# Reviewing a nanobody against an actinomycete GNAT family protein

The nanobody covered a mixed surface on its target, a GNAT family protein from Actinomycetes: helices bearing charged and aromatic side chains, a hydrophobic patch on the strands, and several surrounding loops.

Target sequence: MAPITVRPIHADEWERVRELRLRAVQDPVAAMAFVDSVEHTTALPDMFWRDRAAGGSDDAGDAATARQFITEDGSGTWIGTATGLRERAGDDDFEGRPVHVDGCAVVGVYVAPEHRGHGVVGALVDAIGAWAAAPVRLTVHARNARAIRGYEKAGFTVVGDEFPGTLGPTLDMRRS

Starting nanobody: EVQLVESGGGLVQAGGSLRLSCVASGIRLSRLGSAWYRQPPGNERDWVATIEYIFTYYADSVKGRFTVSRDNAKNTLYLQMNSLEPEDTATYYCWDGYYDIWGQGTLVTVSS

Here is the predicted structure of the unmutated complex.
């Protein structure tokens, strides 16, 4: 069994961040998690990727509002990613809904097809929760049964009612 | 029907300010990614600014002068353009990442 490590990205890894996004946008199972086409993603300049990587990196400091985590196999290949976004009571979340308690949203979840079902999501969410020192939540399309089951295995439960999100009927899931 | 409609362009003196708006209908502008691009006369369309979730990103040529924002209640993307320069003259387009669609554009002309 190849070891899997979980860590935040570094700002200088922006090329690898771009490459992983390109893999994710081409994967039909992952398409709902990533808002881009291959054409648009390849057209973004290096500066965009440098800034995006820096903002989600360990170089941004522990008080930063975001942190992107990746998983590596034993060869250093990136096999999964997820990003934590800090949430503050009194602000709106990224769907425009009020945030009532401080917490952390998990977004941008991608796991390479050959590594799905092997605890990668759970490891990423554990790292995000530790970084945020806060409960974690995510949103998922209400009819994406596969994703919901995967998040349930990672310790999430559905909370509250469906709401109309960007991609249609959407559920919150939370892990304490 | 899904569309994006830009407005707020016009003629402005160098050093001035404008605020562009992009109103979406048929979709919700959301967390996923929205951007402004511009096409200077006779040139290719260039990236200007992106908002993704709660993060904003800017081309070097506009950093510190332009601010992208989103009003989810009004389903509107904004671009506040300050300290305008003649080189900012272009047709400005908004873009929605989920539907991969563009607005019709709004012309900004910055005179010397």
């Amino acid at each position: 069994m190849a070891p899997i490590t979980v860590r935040p990205i570094h700002a200088d890894e922006w090329e690898r961040v771009r490459e992983l996004r390109l893999r994710a946008v081409q994967d039909p199972v992952a398409a709902m998690a990533f808002v881009d086409s291959v054409e648009h993603t390849t057209a973004l300049p290096d500066m965009f990727w440098r800034d995006r990587a820096a903002g989600g990196s360990d170089d941004a400091g522990d008080a930063a509002t975001a942190r992107q985590f990746i998983t590596e196999d034993g060869s250093g290949t990136w096999i999964g990613t997820a990003t934590g976004l800090r949430e503050r009571a009194g602000d709106d979340d990224f769907e425009g809904r009020p945030v009532h308690v401080d917490g952390c949203a998990v977004v941008g979840v991608y796991v390479a097809p050959e590594h799905r079902g092997h605890g990668v999501v759970g490891a990423l969410v554990d790292a995000i929760g530790a970084w945020a020192a806060a409960p974690v939540r995510l949103t998922v399309h209400a009819r994406n049964a596969r994703a919901i089951r995967g998040y349930e295995k990672a310790g999430f439960t559905v909370v509250g009612d469906e709401f109309p999100g960007t991609l249609g009927p959407t559920l919150d899931m939370r892990r304490s | 029907e899904v569309q994006l409609v830009e407005s707020g362009g016009g003629l402005v003196q160098a050093g001035g300010s404008l605020r562009l708006s992009c109103v979406a209908s048929g979709i919700r502008l959301s967390r996923l990614g929205s951007a402004w691009y511009r096409q200077p006369p006779g040139n290719e369309r260039d990236w200007v600014a992106t908002i993704e979730y709660i993060f904003t990103y800017y081309a070097d040529s506009v950093k510190g002068r332009f601010t992208v924002s989103r009003d989810n209640a009004k389903n509107t993307l904004y671009l506040q353009m300050n300290s305008l320069e003649p080189e900012d003259t272009a047709t400005y387009y908004c873009w929605d990442g989920y539907y991969d669609i563009w607005g019709q554009g709004t012309l900004v002309t910055v005179s010397s």

Every structure was modelled, and every effect on binding was judged from a computed assessment of the interface, not measured. Numbering runs sequentially along each chain and follows no antibody scheme. Each variant was made from the running best, initially the starting design, and its replacements were carried forward only if it ranked better.

## 1. S30N and E52D

Ser30 in the binder's CDR1 hydrogen-bonded to target Thr166, while Glu52 in CDR2 formed salt bridges with target Arg21 and Arg52. The variant ranked worse. Asn30 met Thr166 without the hydrogen bond, and Asp52 paired only with Arg52. Aspartate was probably too short to reach both arginines, although either replacement could have been responsible.

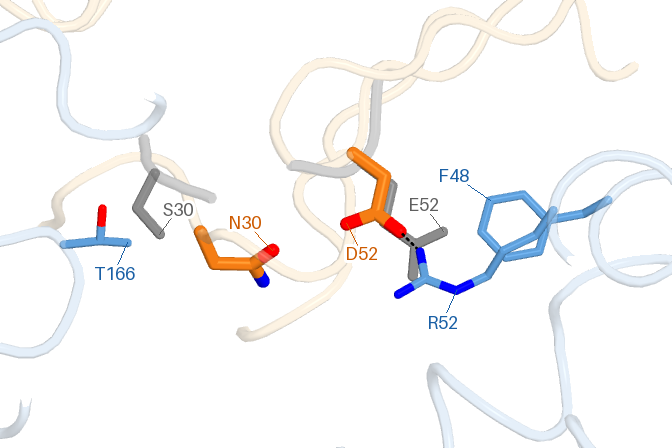
S30N and E52D near target Phe48, Arg52 and Thr166, with the old binder overlaid on the new pose, old side chains gray, new ones orange and target residues blue. Dashes in these pictures mark polar contacts in a single prediction; the discussion ignores those that don't recur across predictions.

## 2. Y53L and D100Y

Tyr53 in CDR2 lay against target Leu85, Phe94 and Val107, whereas Asp100 in CDR3 only grazed target Ser37. Predicted affinity decreased. Tyr100 settled against Ser37, but Leu53 missed Leu85. The smaller leucine may have covered the hydrophobic patch less well, though its effect was not isolated.

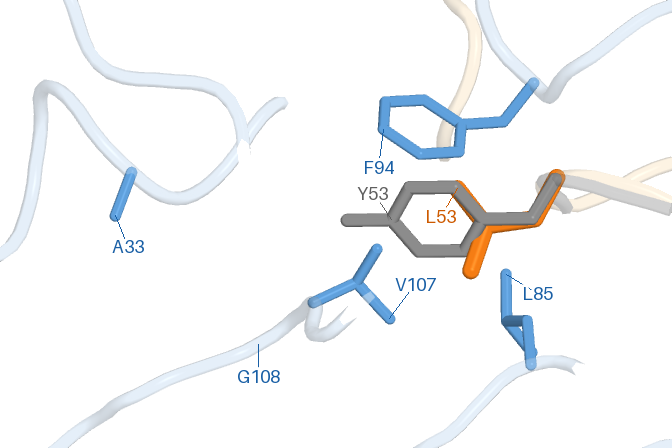
Y53L beside target Leu85, Phe94 and Val107.

## 3. L32M

Leu32 in CDR1 touched target Val35, Thr166 and Leu167. Methionine left predicted affinity essentially unchanged. It kept Val35 and exchanged the other contacts for target Ala33, apparently an even trade for a flexible hydrophobic side chain.

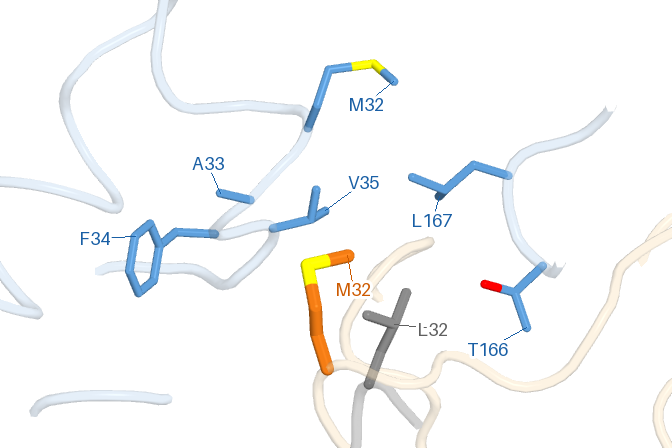
L32M among target Ala33, Val35, Thr166 and Leu167.

## 4. Y57D and G97L

Tyr57 in CDR2 rested on target Phe48, Asp51 and Arg52, and Gly97 in CDR3 skimmed target Val35 and Asp36. The calculation strongly disfavored this pair, and the binder could not be placed reliably. Aspartate may have been repelled by Asp51 while leaving Phe48 uncovered, or leucine may have crowded the target loop.

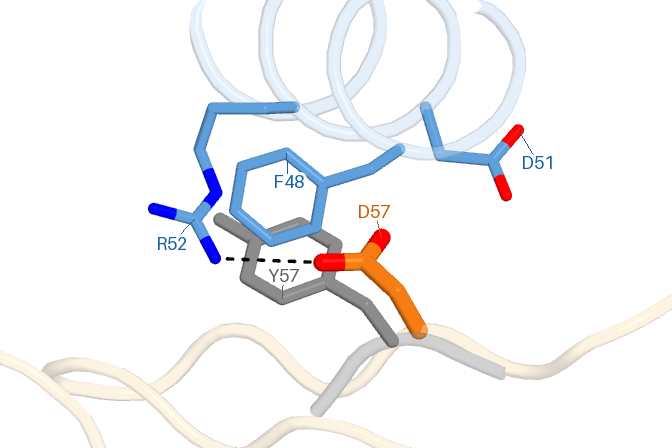
Y57D with target Phe48, Asp51 and Arg52.

## 5. T50N and G97Y

Thr50 in CDR2 contacted target Phe48, while binder Gly97 lightly met target Val35 and Asp36. This variant came out behind in the prediction. Asn50 retained Phe48, and Tyr97 reached target Asp36 and His40, but binder Glu52 lost its salt bridge to target Arg21. The added ring may have shifted the binder, although the asparagine could also have contributed.

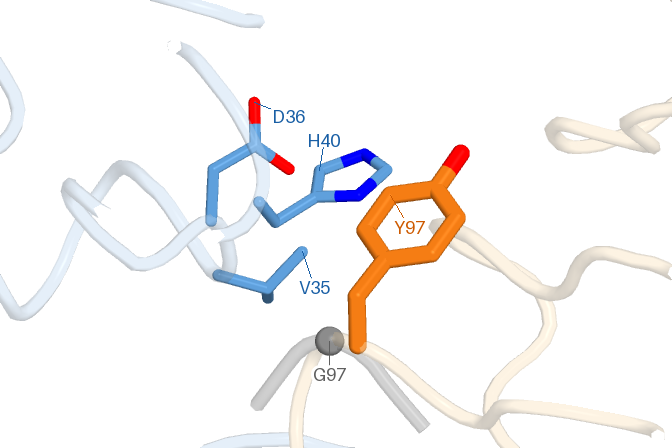
G97Y next to target Val35, Asp36 and His40.

## 6. Y53S

Serine replaced binder Tyr53, removing the ring that covered target Leu85, Phe94 and Val107. Predicted affinity decreased sharply, and no dependable binding geometry emerged. This single replacement suggested that the hydrophobic patch was an anchor, which a small polar side chain could not cover.

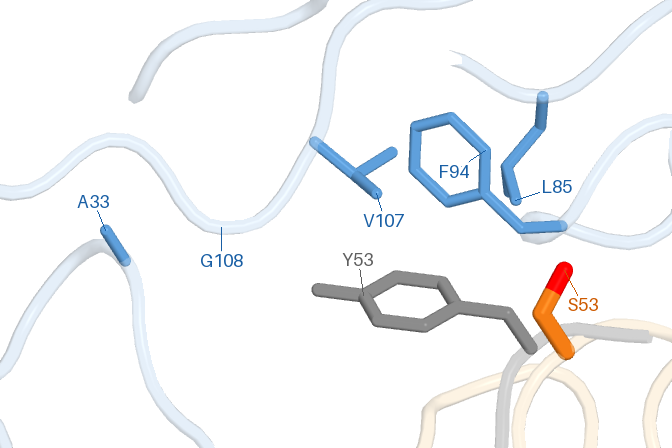
Y53S with target Leu85, Phe94 and Val107.

## 7. Y53S and G97I

The same replacement of binder Tyr53, over the hydrophobic patch, was combined with isoleucine at binder Gly97, beside target Val35 and Asp36. The variant ranked far worse, and its placement was uncertain. Isoleucine did not make up for the missing ring, whose loss was probably explanation enough.

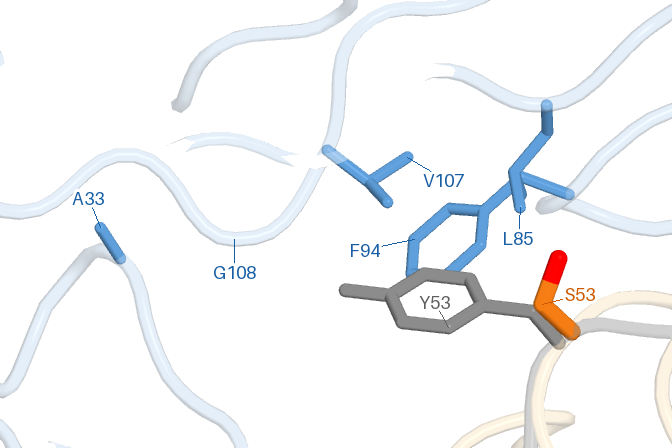
Y53S near target Ala33, Leu85, Phe94 and Val107.

## 8. R31N and Y53E

Arg31 in CDR1 lay along target Phe94 and Glu95, forming a salt bridge with the latter and a hydrogen bond with target Thr139. Binder Tyr53 shared Phe94 as part of its hydrophobic patch. The pair came out far behind in the prediction, with no trustworthy pose to inspect. Placing a charge against nonpolar residues was the likely cost, but the asparagine's share remained unknown.

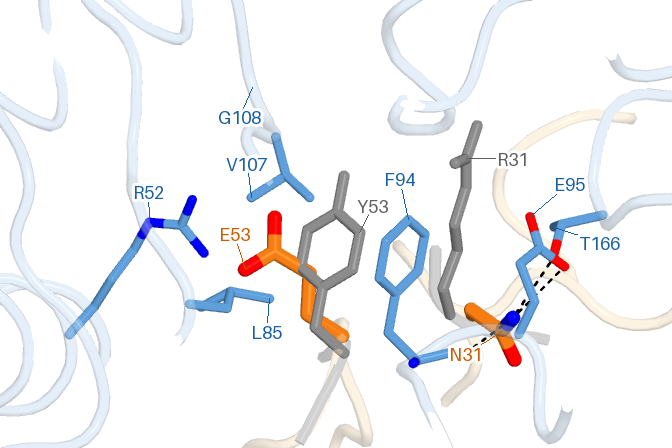
R31N and Y53E with target Leu85, Phe94, Glu95 and Val107.

## 9. R31M

Methionine replaced binder Arg31, removing the charged group that engaged target Glu95 and Thr139. The variant ranked about level with the running best. Met31 lay against target Phe94, Glu95 and Thr166, and the binder gained contacts elsewhere. The salt bridge therefore seemed dispensable when a long side chain preserved the packing.

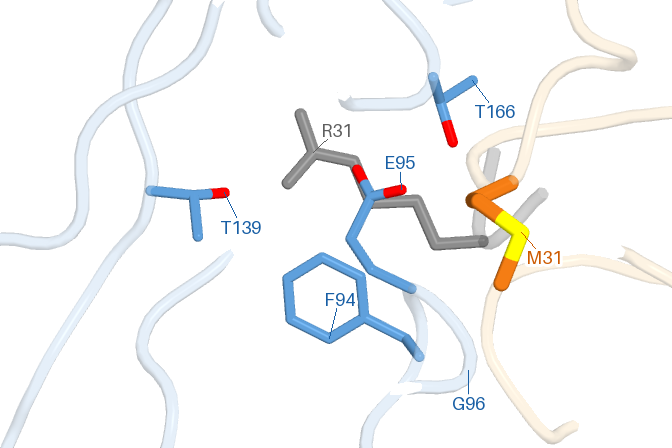
R31M beside target Phe94, Glu95, Thr139 and Thr166.

## 10. E52T

Binder Glu52, which bridged target Arg21 and Arg52, became threonine. This replacement was heavily disfavored by the calculation, and the binding mode was unresolved. A short neutral side chain cannot form either salt bridge, so the charge pairing appeared to be another anchor.

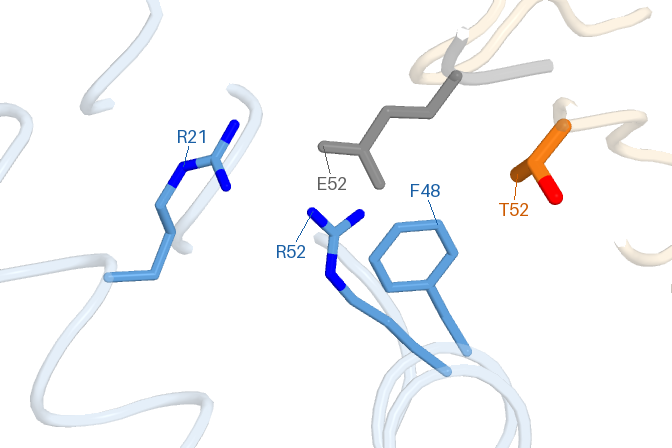
E52T with target Arg21, Phe48 and Arg52.

## 11. Y98A

Tyr98 in CDR3 leaned on target Leu167. With alanine there, predicted affinity increased, and the variant became the running best. Ala98 only brushed target Val35, Thr166 and Leu167. However, binder Arg31 gained a hydrogen bond to the backbone of target Asp93, and binder Leu32 reached target Phe94, while a few other contacts lapsed. Removing the ring may have let CDR1 settle differently.

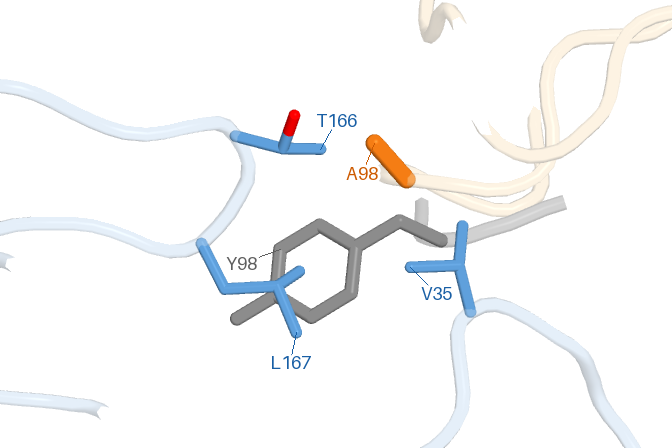
Y98A near target Val35, Thr166 and Leu167.

## 12. L32V and G33L

In CDR1 of the running best, Leu32 touched target Val35 and Phe94, and Gly33 had no consistent partner. The variant came out ahead in the prediction, so both replacements were carried forward with Y98A. Val32 met target Val35 and Thr166, Leu33 reached target Asp36, and binder Tyr53 regained target Val107. Redistributing hydrophobic bulk along CDR1 plausibly improved the fit despite some lost hydrogen bonds, but neither replacement was tested alone.

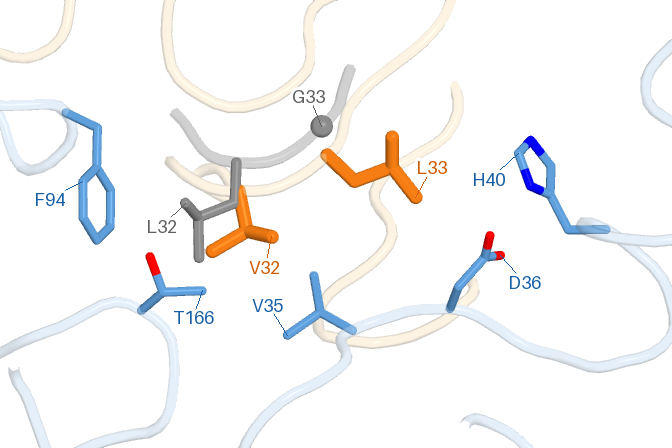
L32V and G33L among target Val35, Asp36, Phe94 and Thr166.

## 13. Y58F and G97I

Tyr58 in CDR2 made glancing contact with target Asp51, as binder Gly97 did with target Val35 and Asp36. A large decrease in predicted affinity followed. Phe58 stayed peripheral, while Ile97 pressed against Val35 and Asp36, and binder Val32 lost Val35. Isoleucine may have displaced CDR1, though these modest contact changes did not explain the size of the drop.

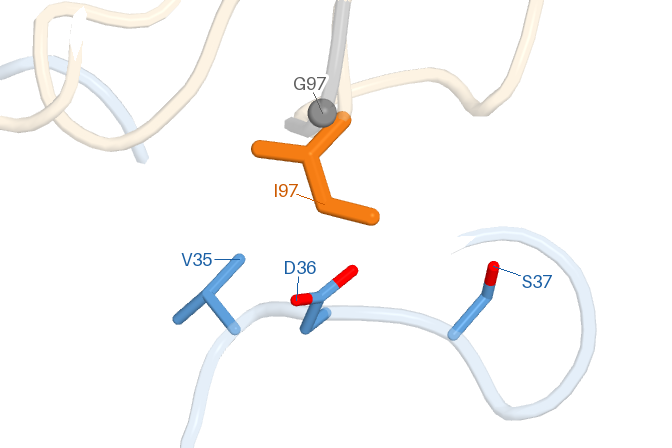
G97I beside target Val35, Asp36 and Ser37.

## 14. R28I and F55L

Arg28 in CDR1 touched target Pro164 and hydrogen-bonded to its backbone, while Phe55 in CDR2 covered target Thr65, Ala66 and Leu85. The calculation favored this variant, which became the running best. Ile28 only skirted target Gly165, Leu55 kept the phenylalanine's partners, and binder Ile54 gained Thr65. The smaller leucine may have let CDR2 sit closer, but the gain could only be assigned to the pair.

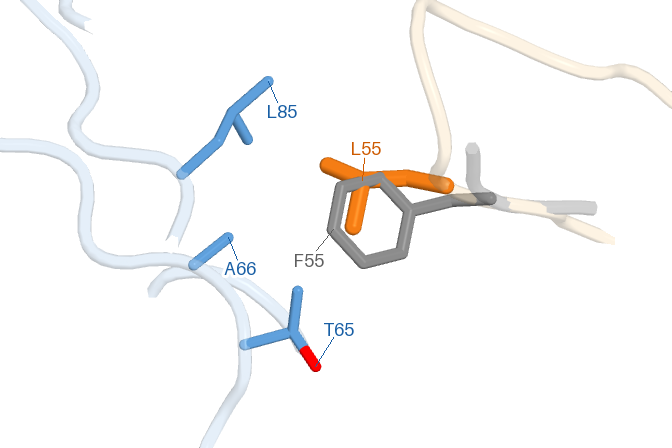
F55L with target Thr65, Ala66 and Leu85.

## 15. S30R and D100N

Binder Ser30 now made only faint contact with target Val35 and Thr166, as did binder Asp100 with target Ser37. Predicted affinity held roughly steady, and neither replacement was kept. Arg30 lay against Thr166, but neighboring Arg31 lost contacts with target Phe94, Glu95 and Thr166, while Asn100 stayed marginal. The gain and losses may have cancelled.

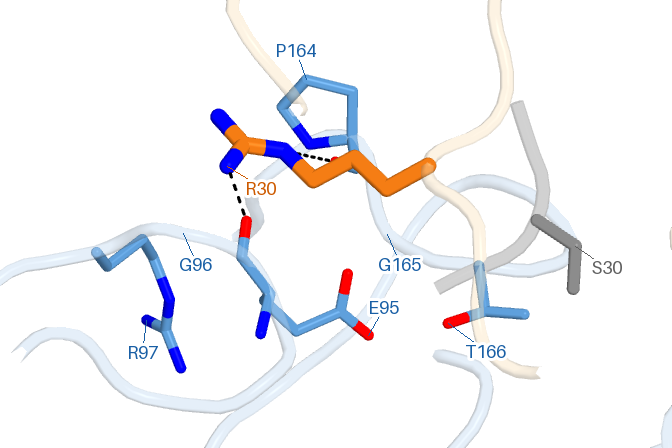
S30R near target Glu95, Pro164 and Thr166, with the old binder overlaid on the new pose.

## 16. Y57F and A98G

Binder Tyr57 sat on target Phe48, Asp51 and Arg52, and binder Ala98 grazed target Val35, Thr166 and Leu167. The calculation showed no clear preference, leaving the running best in place. Both new residues kept the same contacts, suggesting that the tyrosine hydroxyl and alanine methyl contributed little.

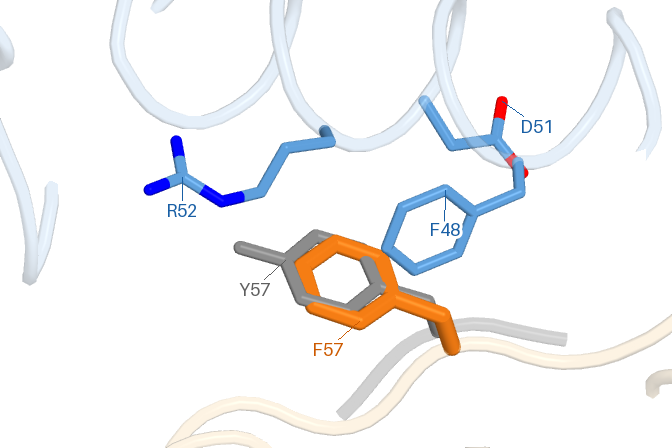
Y57F beside target Phe48, Asp51 and Arg52.

## 17. I54T and Y57F

Ile54 in CDR2 touched target Thr65 and Phe94, while binder Tyr57 again covered the helical surface around target Phe48. The variant ranked about the same and was not retained. Thr54 kept only Phe94, and Phe57 preserved the tyrosine's contacts. Contact between binder position 54 and Thr65 thus appeared optional.

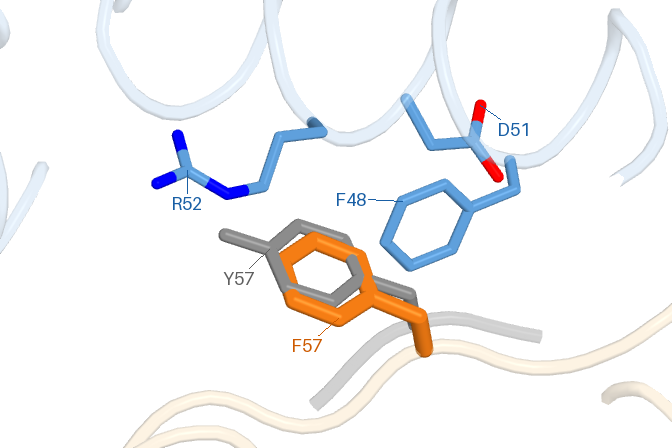
Y57F with target Phe48, Asp51 and Arg52.

## The resulting design

The overall best was variant 14, carrying R28I, L32V, G33L, F55L and Y98A. It ranked far better than the starting design, and its interface was predicted with confidence.

Final nanobody: EVQLVESGGGLVQAGGSLRLSCVASGIILSRVLSAWYRQPPGNERDWVATIEYILTYYADSVKGRFTVSRDNAKNTLYLQMNSLEPEDTATYYCWDGAYDIWGQGTLVTVSS

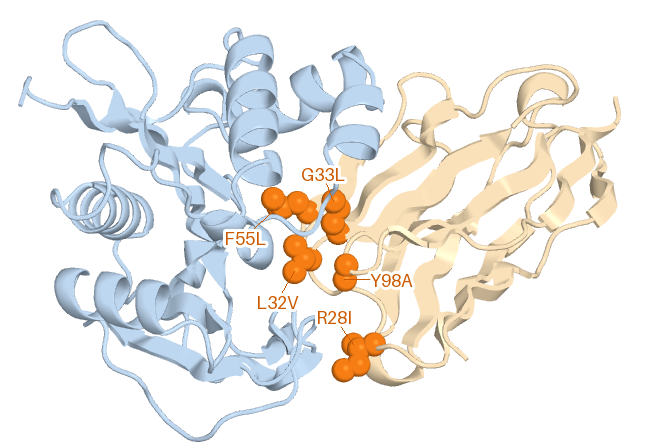
The whole final complex, with the target pale blue, the binder pale orange and side chains that differ from the start as orange spheres.

## What this target wants from a binder

The predictions favored two anchors in CDR2: Glu52, an acid long enough to bridge target Arg21 and Arg52, and Tyr53, a large aromatic over target Leu85, Phe94 and Val107. At binder position 57, either tyrosine or phenylalanine suited the surface around target Phe48. The binder's framework also took part, with Trp47 against target Phe48, Tyr37 against target His40 and Lys63 paired with target Asp51, although these positions were never varied.

Around the anchors, the calculation favored a small residue at binder position 98 and aliphatic side chains elsewhere on the binder: Val32 together with Leu33, and Ile28 together with Leu55. Binder position 31 accepted either arginine or methionine.

The predictions argued against shortening Glu52 or removing the ring of Tyr53. They also suggested keeping an acid out of binder position 57 and leaving binder Gly97 alone. Every variant with bulk at position 97 ranked worse, though each carried a second replacement.